Scientist: A tyrosine on a helix, next to a short strand, marks the site in question on our target, the bacterial UPF0102 protein Ssed_4252. The binder is a nanobody.

The target sequence is: MMDNNEPISAEHGQAGENLAMNYLLEQGLTFIERNVRFKFGEIDLVMKNGKEWIFVEVKYRSKSQYGGAINALSSGQIKRLRRAAEHYMQLNNIDAICRFDLIAVDAGQIQWLPNAF

The starting nanobody is: QVQLQESGGGLVQAGGSLRLSCAASGRTSGILAMGWFRQAPGKEREFVAAVGWIVPETYNADSVKGRFTISRDNAKNTVSLQMNSLKPEDTAVYYCAALVVRSRGRVAEGYWGQGTQVTVSS

Backbone model:
């Protein structure tokens, strides 16, 4: 973990992704890759459950706004994630079903929303 | 239910060291992370350090980087905080925290210990 890449201490960004990854691993998903970046979009976590590929967006909120977290996803953010996932699947020769999940992280709480988009 | 028991607090002179420990007991399956927060009188509780339980990455608050080291012992469900180069501003009640999920849970919940006092005198 590199110090200078942490946003505000461990309450944003990298810490939220690590908590989300630990949570999904505990739920039995398999970790594939994180922080996949393309010029046109990015994927926070790439996971699998059996044959299903799962692309995960992690949203950190400092207030109790779990329902607000999903409402805060813009159509633009959703489009960029879908485009990034499509490209990822092409690059890795993945011909399999996929889904998109949201993890909302707030002050020591996590909410998992499968098939959020 | 998860129960958290802190130990190792006390009085120490500036520049000194302390080691805090926290043991989790009860239904400890599903621990995702454990860590430490602290609260000085009249201030809000602030994050100090945490470690993931499955992927053991550590995170430290900027104010303690280079001085505090968090470590874990999964076999004993224990997290420790080695505190070196202590300063008077480190004086606070230190709380152990754990983030825990149950099987099939869509929400992970936080649990807190009772706290242990650390006092750093000049």

How should I read the results?

Colleague: Every structure and every verdict on binding is computed from a model of the interface, not measured. Numbering runs sequentially along each chain, with no antibody scheme. Each mutant is made from, and compared with, the best design so far, which I call the reference. At first that is the starting nanobody, which has no reliable placement on the target.

Scientist: What happens with Val107 to Ile, in the binder's CDR3 loop?

Colleague: Without a reliable placement, the valine has no contacts to describe. Predicted affinity stays about the same. The slightly longer side chain leaves the binding mode unresolved.

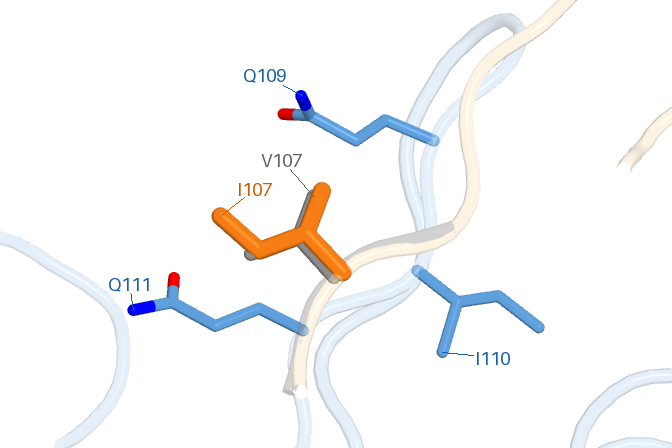
Binder Val107 to Ile, with the old side chain in gray, the new one in orange, and target Gln109, Ile110 and Gln111 in blue. These views use one predicted model apiece and draw its polar contacts as dashes; some don't hold up in repeat predictions, and the text doesn't count them.

Scientist: And its neighbor, Arg106 to Tyr?

Colleague: The arginine's partners are equally unknown. The predicted effect is neutral. Trading a positive charge for an aromatic ring gives no dependable pose.

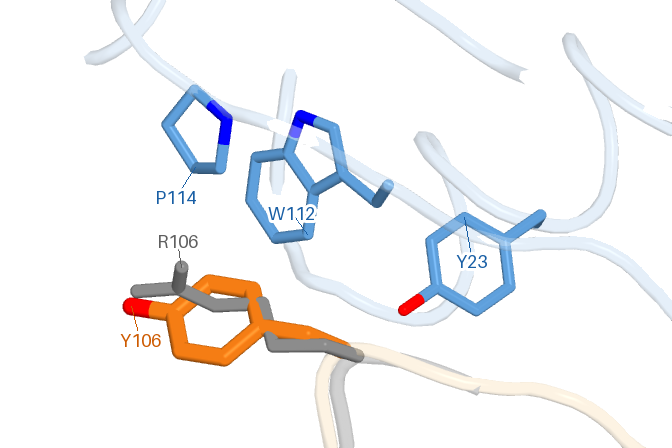
Binder Arg106 to Tyr, with target Tyr23, Trp112 and Pro114.

Scientist: What about Val55 to Thr in CDR2, together with Ala108 to Trp in CDR3?

Colleague: Neither original residue has assignable contacts. The pair is expected to reduce affinity. The mutant's pose is also uncertain, and neither substitution can be singled out as the cause.

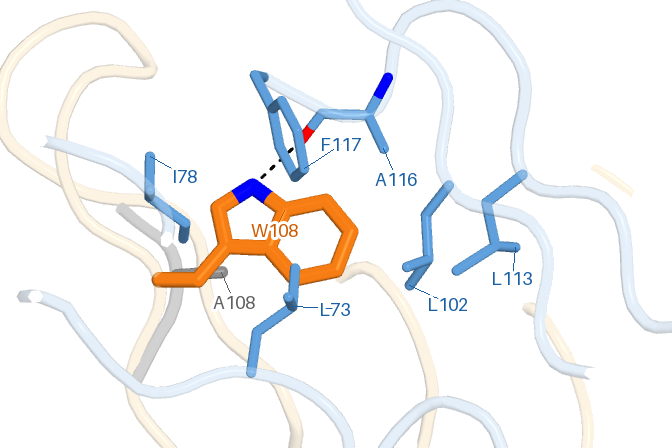
Binder Ala108 to Trp, with the old binder laid onto the new pose, near target Leu73, Ile78, Leu102, Leu113, Ala116 and Phe117.

Scientist: How does Ile54 to Val, in CDR2, fare?

Colleague: What the isoleucine touches is unclear. Predicted affinity falls. Valine is one carbon smaller, but there is no trustworthy structure to explain the loss.

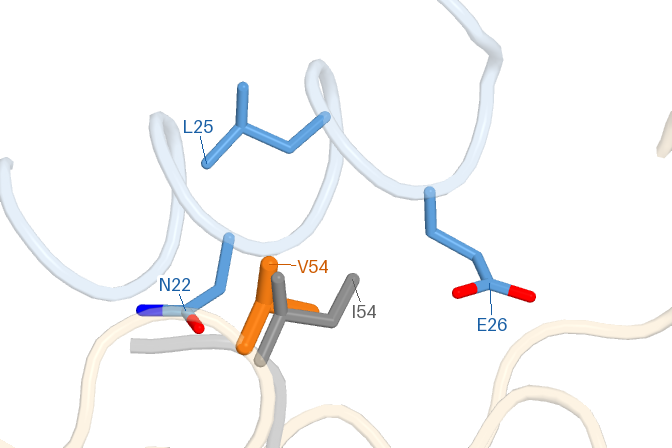
Binder Ile54 to Val, with target Asn22, Leu25 and Glu26.

Scientist: And Gly30 to Asn, in CDR1?

Colleague: The glycine has no established partner, and the predicted effect is negative. The pose remains unsettled. The loop may need glycine's backbone freedom, though that is only a guess.

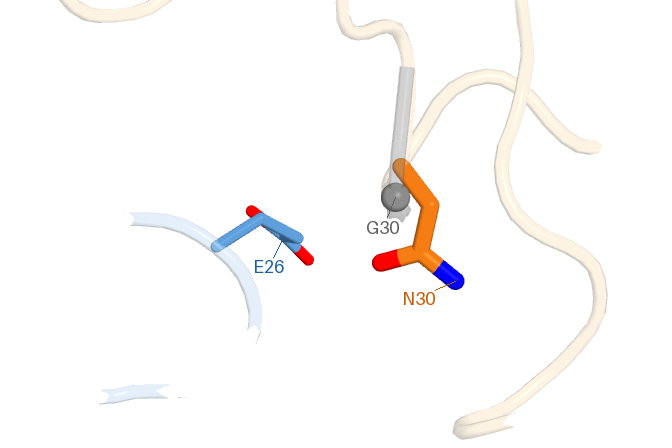
Binder Gly30 to Asn, with target Glu26.

Scientist: What does Gly105 to Ser do in CDR3?

Colleague: This glycine cannot be placed against the target either. Predicted affinity hardly moves, so the starting design remains the reference. The serine's backbone does hydrogen bond to target Tyr23, but that brings no clear advantage.

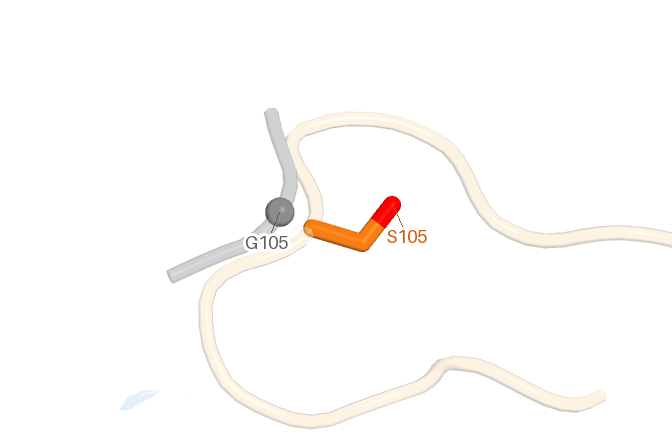
Binder Gly105 to Ser, with no target residue near enough to draw.

Scientist: And Gly52 to Leu, in CDR2?

Colleague: Again the glycine has no defined contacts. Predicted affinity rises, and this mutant becomes the reference. The nanobody now has a credible pose, with Leu52 resting against Asn18, Leu19 and Asn22 of the target helix. Leucine probably supplies a nonpolar surface that fits the helix, where glycine has no side chain to offer.

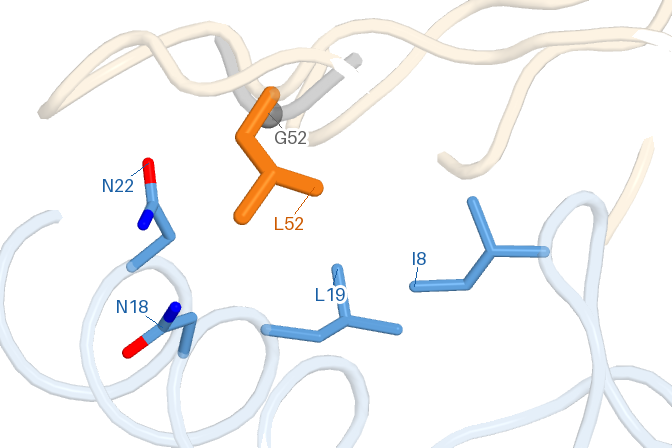
Binder Gly52 to Leu, with target Ile8, Asn18, Leu19 and Asn22.

Scientist: What about Leu52 to Val?

Colleague: That replaces the side chain lying against target Asn18, Leu19 and Asn22. Predicted affinity falls sharply, and the pose becomes unreliable. Being hydrophobic is apparently not enough. Valine is shorter and branches next to the backbone, so it may fail to reach the helix.

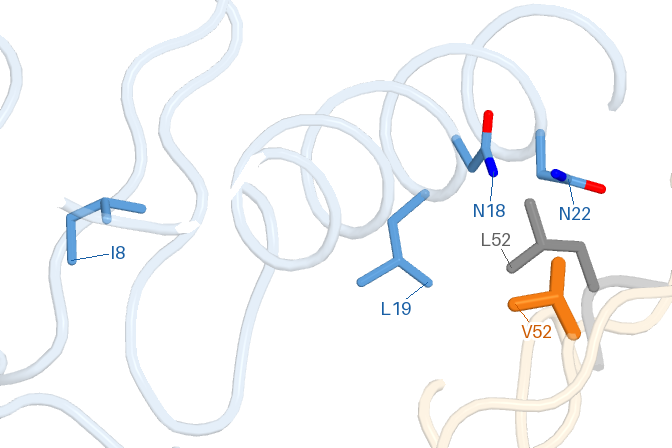
Binder Leu52 to Val, with target Ile8, Asn18, Leu19 and Asn22.

Scientist: Suppose Leu32 to Val in CDR1 is combined with Ile54 to Tyr in CDR2?

Colleague: Leu32 touches target Tyr23 and Glu26. Ile54 lies against target Asn22 and Leu25, and its backbone hydrogen bonds to that asparagine. The predicted effect is strongly negative, and no dependable pose survives. Shortening one side chain could lose packing, while enlarging the other could crowd the helix, but the two effects cannot be separated.

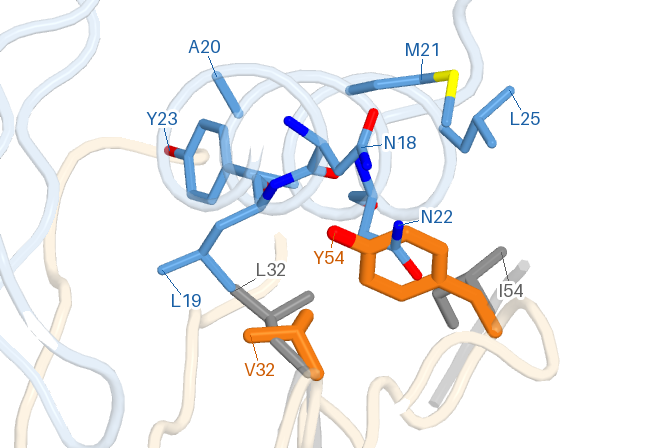
Binder Leu32 to Val and Ile54 to Tyr, laid onto the earlier design's pose, with target residues including Leu19, Asn22, Tyr23 and Leu25.

Scientist: What does Ile54 to Val do in the current reference?

Colleague: The isoleucine has those same contacts with target Asn22 and Leu25. Predicted affinity is essentially unchanged, so Ile54 stays. Valine preserves both the packing and the backbone bond, suggesting that the extra carbon is dispensable in this pose. The same substitution is unfavorable in the starting design, so its effect seems to depend on the surrounding sequence.

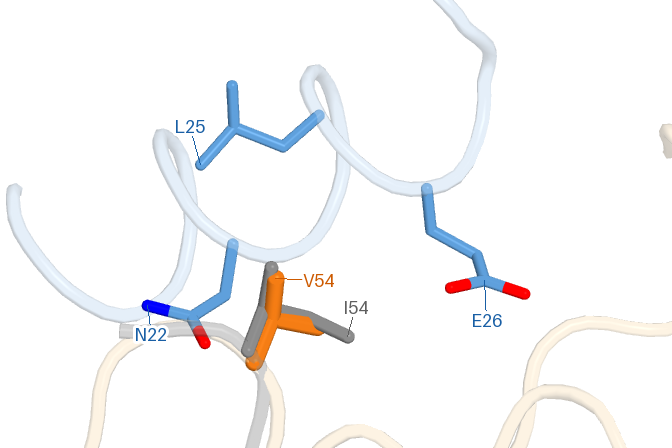
Binder Ile54 to Val, beside target Asn22, Leu25 and Glu26.

Scientist: And Gly110 to Lys, in CDR3?

Colleague: The glycine shares a backbone-to-backbone hydrogen bond with target Gly108. The predicted effect is neutral, and the substitution is not kept. Lysine retains that bond and adds one to the backbone of target Ala107. A bond from such a flexible side chain may barely repay the cost of holding it still and displacing water.

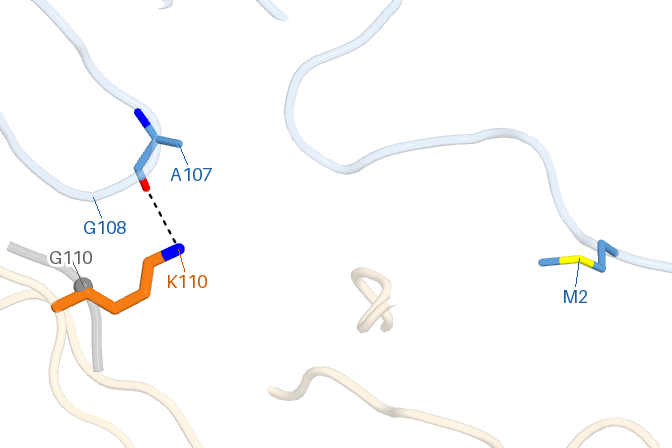
Binder Gly110 to Lys, with target Met2, Ala107 and Gly108.

Scientist: How about Ala50 to Tyr, in CDR2?

Colleague: The alanine only grazes target Ile8. Predicted affinity decreases. Yet the tyrosine packs against Ile8, binder Ile54 gains contact with target Glu26, and binder Trp112 meets target Glu6 and Pro7. These additions don't explain the loss, although accommodating the large ring might strain the target's N-terminal loop.

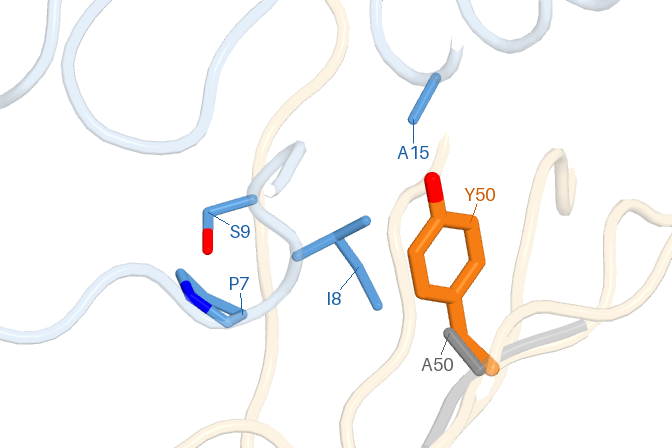
Binder Ala50 to Tyr, with target Pro7, Ile8, Ser9 and Ala15.

Scientist: What happens when Arg106 to Tyr comes with Gly110 to Arg, both in CDR3?

Colleague: Arg106 lies against target Trp112 and Pro114 and pairs its backbone with that tryptophan's. Gly110 has its backbone bond to target Gly108. Together the substitutions are expected to enhance affinity, and both enter the reference. The old contacts persist, while Tyr106 adds a backbone hydrogen bond to target Tyr23 and Arg110 packs against Gly108. An aromatic ring plausibly suits the tryptophan and proline surface. Still, neither substitution appears alone in this background, so the credit belongs to the pair.

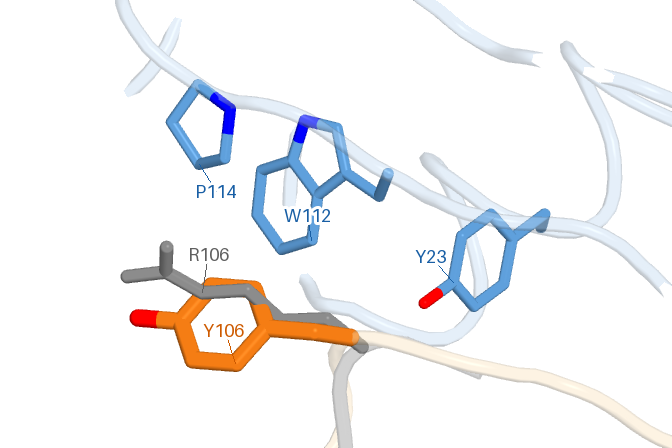
Binder Arg106 to Tyr, beside target Tyr23, Trp112 and Pro114.

Scientist: And Arg104 to Ser, in the same loop?

Colleague: The arginine makes no consistent contact with the target. Predicted affinity increases, and Ser104 is carried forward. Serine has no regular partner either, and binder Ala50 loses its touch on target Ile8, so the contacts offer no explanation. An indirect effect on loop shape or charge is possible.

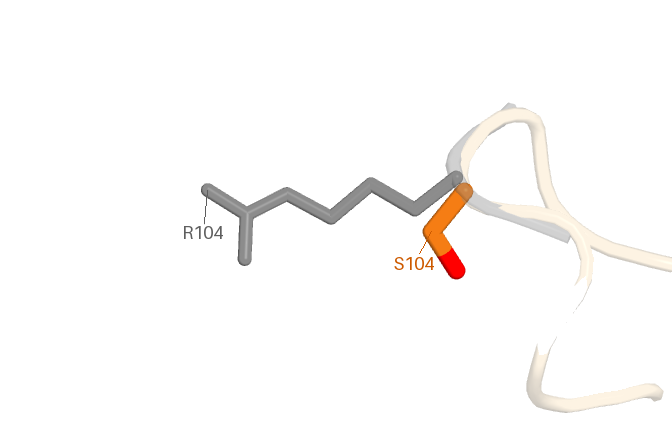
Binder Arg104 to Ser, with no target residue near enough to draw.

Scientist: What does Val107 to Ile do in this reference?

Colleague: Here the valine rests against target Gln109, with a hydrogen bond from its backbone to target Tyr23. Predicted affinity holds about level, and Val107 stays. Isoleucine makes the same contacts, though binder Gly30 loses its backbone bond to target Glu26. Either branched side chain seems to cover the glutamine adequately.

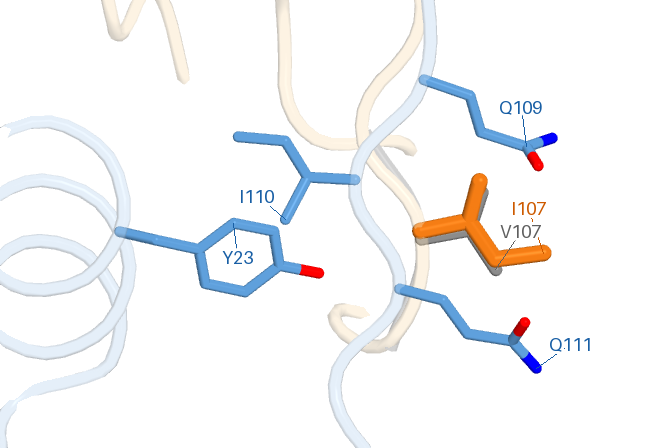
Binder Val107 to Ile, with target Tyr23, Gln109, Ile110 and Gln111.

Scientist: What about Tyr59 to Ser, in CDR2?

Colleague: The tyrosine packs against target Ala15 and hydrogen bonds to target Asn18. The substitution is expected to reduce affinity. Serine loses both contacts and merely brushes target Ser9. Elsewhere, binder Ala50 regains target Ile8, binder Glu57 bonds to Asn18, and binder Arg110 bonds to the backbone of target Asn4. These apparently cannot replace a ring that both covers the helix and carries a hydroxyl out to it.

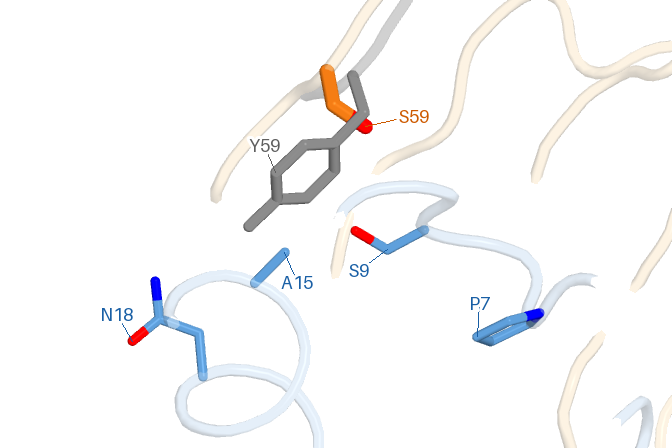
Binder Tyr59 to Ser, with target Pro7, Ser9, Ala15 and Asn18.

Scientist: And Leu52 to Trp?

Colleague: The leucine still sits against target Asn18, Leu19 and Asn22. Predicted affinity decreases steeply, and the nanobody can no longer be placed with confidence. Tryptophan is probably too bulky. Taken with glycine and valine, this suggests a spot that is selective for size and shape.

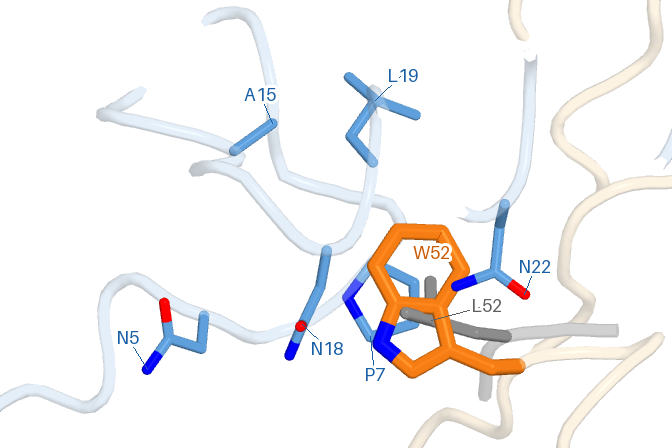
Binder Leu52 to Trp, with target Asn5, Pro7, Ala15, Asn18, Leu19 and Asn22.

Scientist: How does Leu32 to Ile, in CDR1, fare?

Colleague: The leucine contacts target Tyr23 and Glu26. Little change in affinity is expected, so the reference stands. Isoleucine keeps both partners and also reaches target Leu19 and Asn22, while binder Phe47 loses contact with target Pro7. The gains and the loss may roughly cancel.

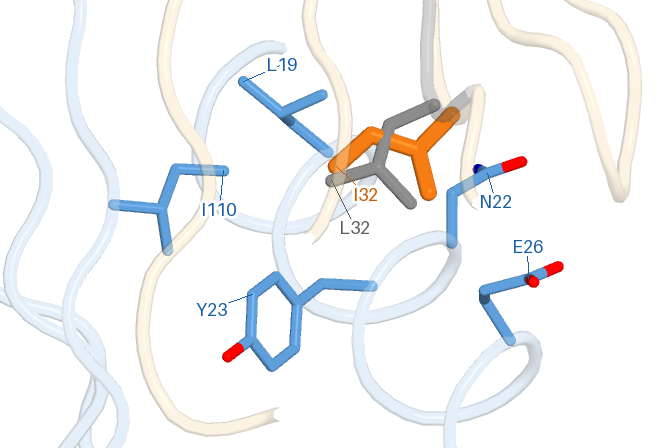
Binder Leu32 to Ile, with target Leu19, Asn22, Tyr23, Glu26 and Ile110.

Scientist: Which design is the best overall?

Colleague: The one carrying Gly52 to Leu, Arg104 to Ser, Arg106 to Tyr and Gly110 to Arg. Its predicted affinity is far above that of the starting nanobody, though confidence in the modelled interface is only moderate.

Its sequence is: QVQLQESGGGLVQAGGSLRLSCAASGRTSGILAMGWFRQAPGKEREFVAAVLWIVPETYNADSVKGRFTISRDNAKNTVSLQMNSLKPEDTAVYYCAALVVRSSGYVAERYWGQGTQVTVSS

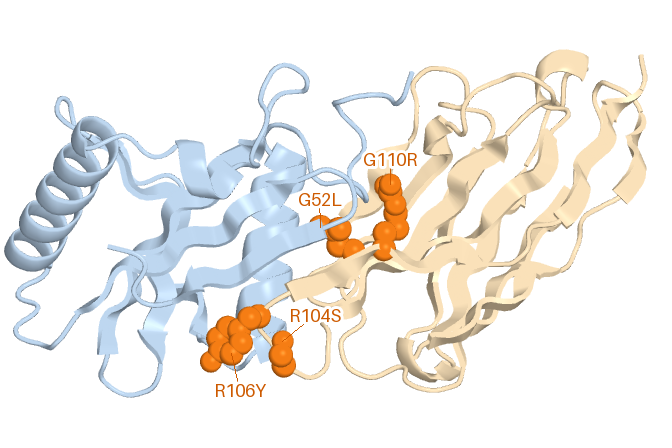
The whole final complex, with the target in pale blue, the binder in pale orange, and side chains that differ from the start as orange spheres.

Scientist: So what does this target want from a binder?

Colleague: Along the target helix, the predictions favor closely fitted packing. That means leucine at binder position 52, against target Asn18, Leu19 and Asn22, and tyrosine at 59, reaching target Ala15 and Asn18. Medium aliphatic side chains suit the binder positions nearby, with leucine or isoleucine at 32 and isoleucine or valine at 54.

Along the target strand, they favor backbone pairing, with binder residues 106, 108 and 110 bonding to target Trp112, Ile110 and Gly108, respectively. Target Tyr23 links the two regions, touching binder Leu32, Val101 and Ala108 and bonding to the CDR3 backbone from 105 to 107. In that loop the favored side chains are tyrosine at 106 jointly with arginine at 110, serine over arginine at 104, and either valine or isoleucine at 107. Binder Leu99 and the framework's Phe37 and Phe47 add packing, though no mutant probes them.

The predictions argue against a small or very bulky residue at binder position 52, tyrosine at 50, serine at 59, and valine at 32 combined with tyrosine at 54. They favor preserving the fit to the helix over simply adding contacts.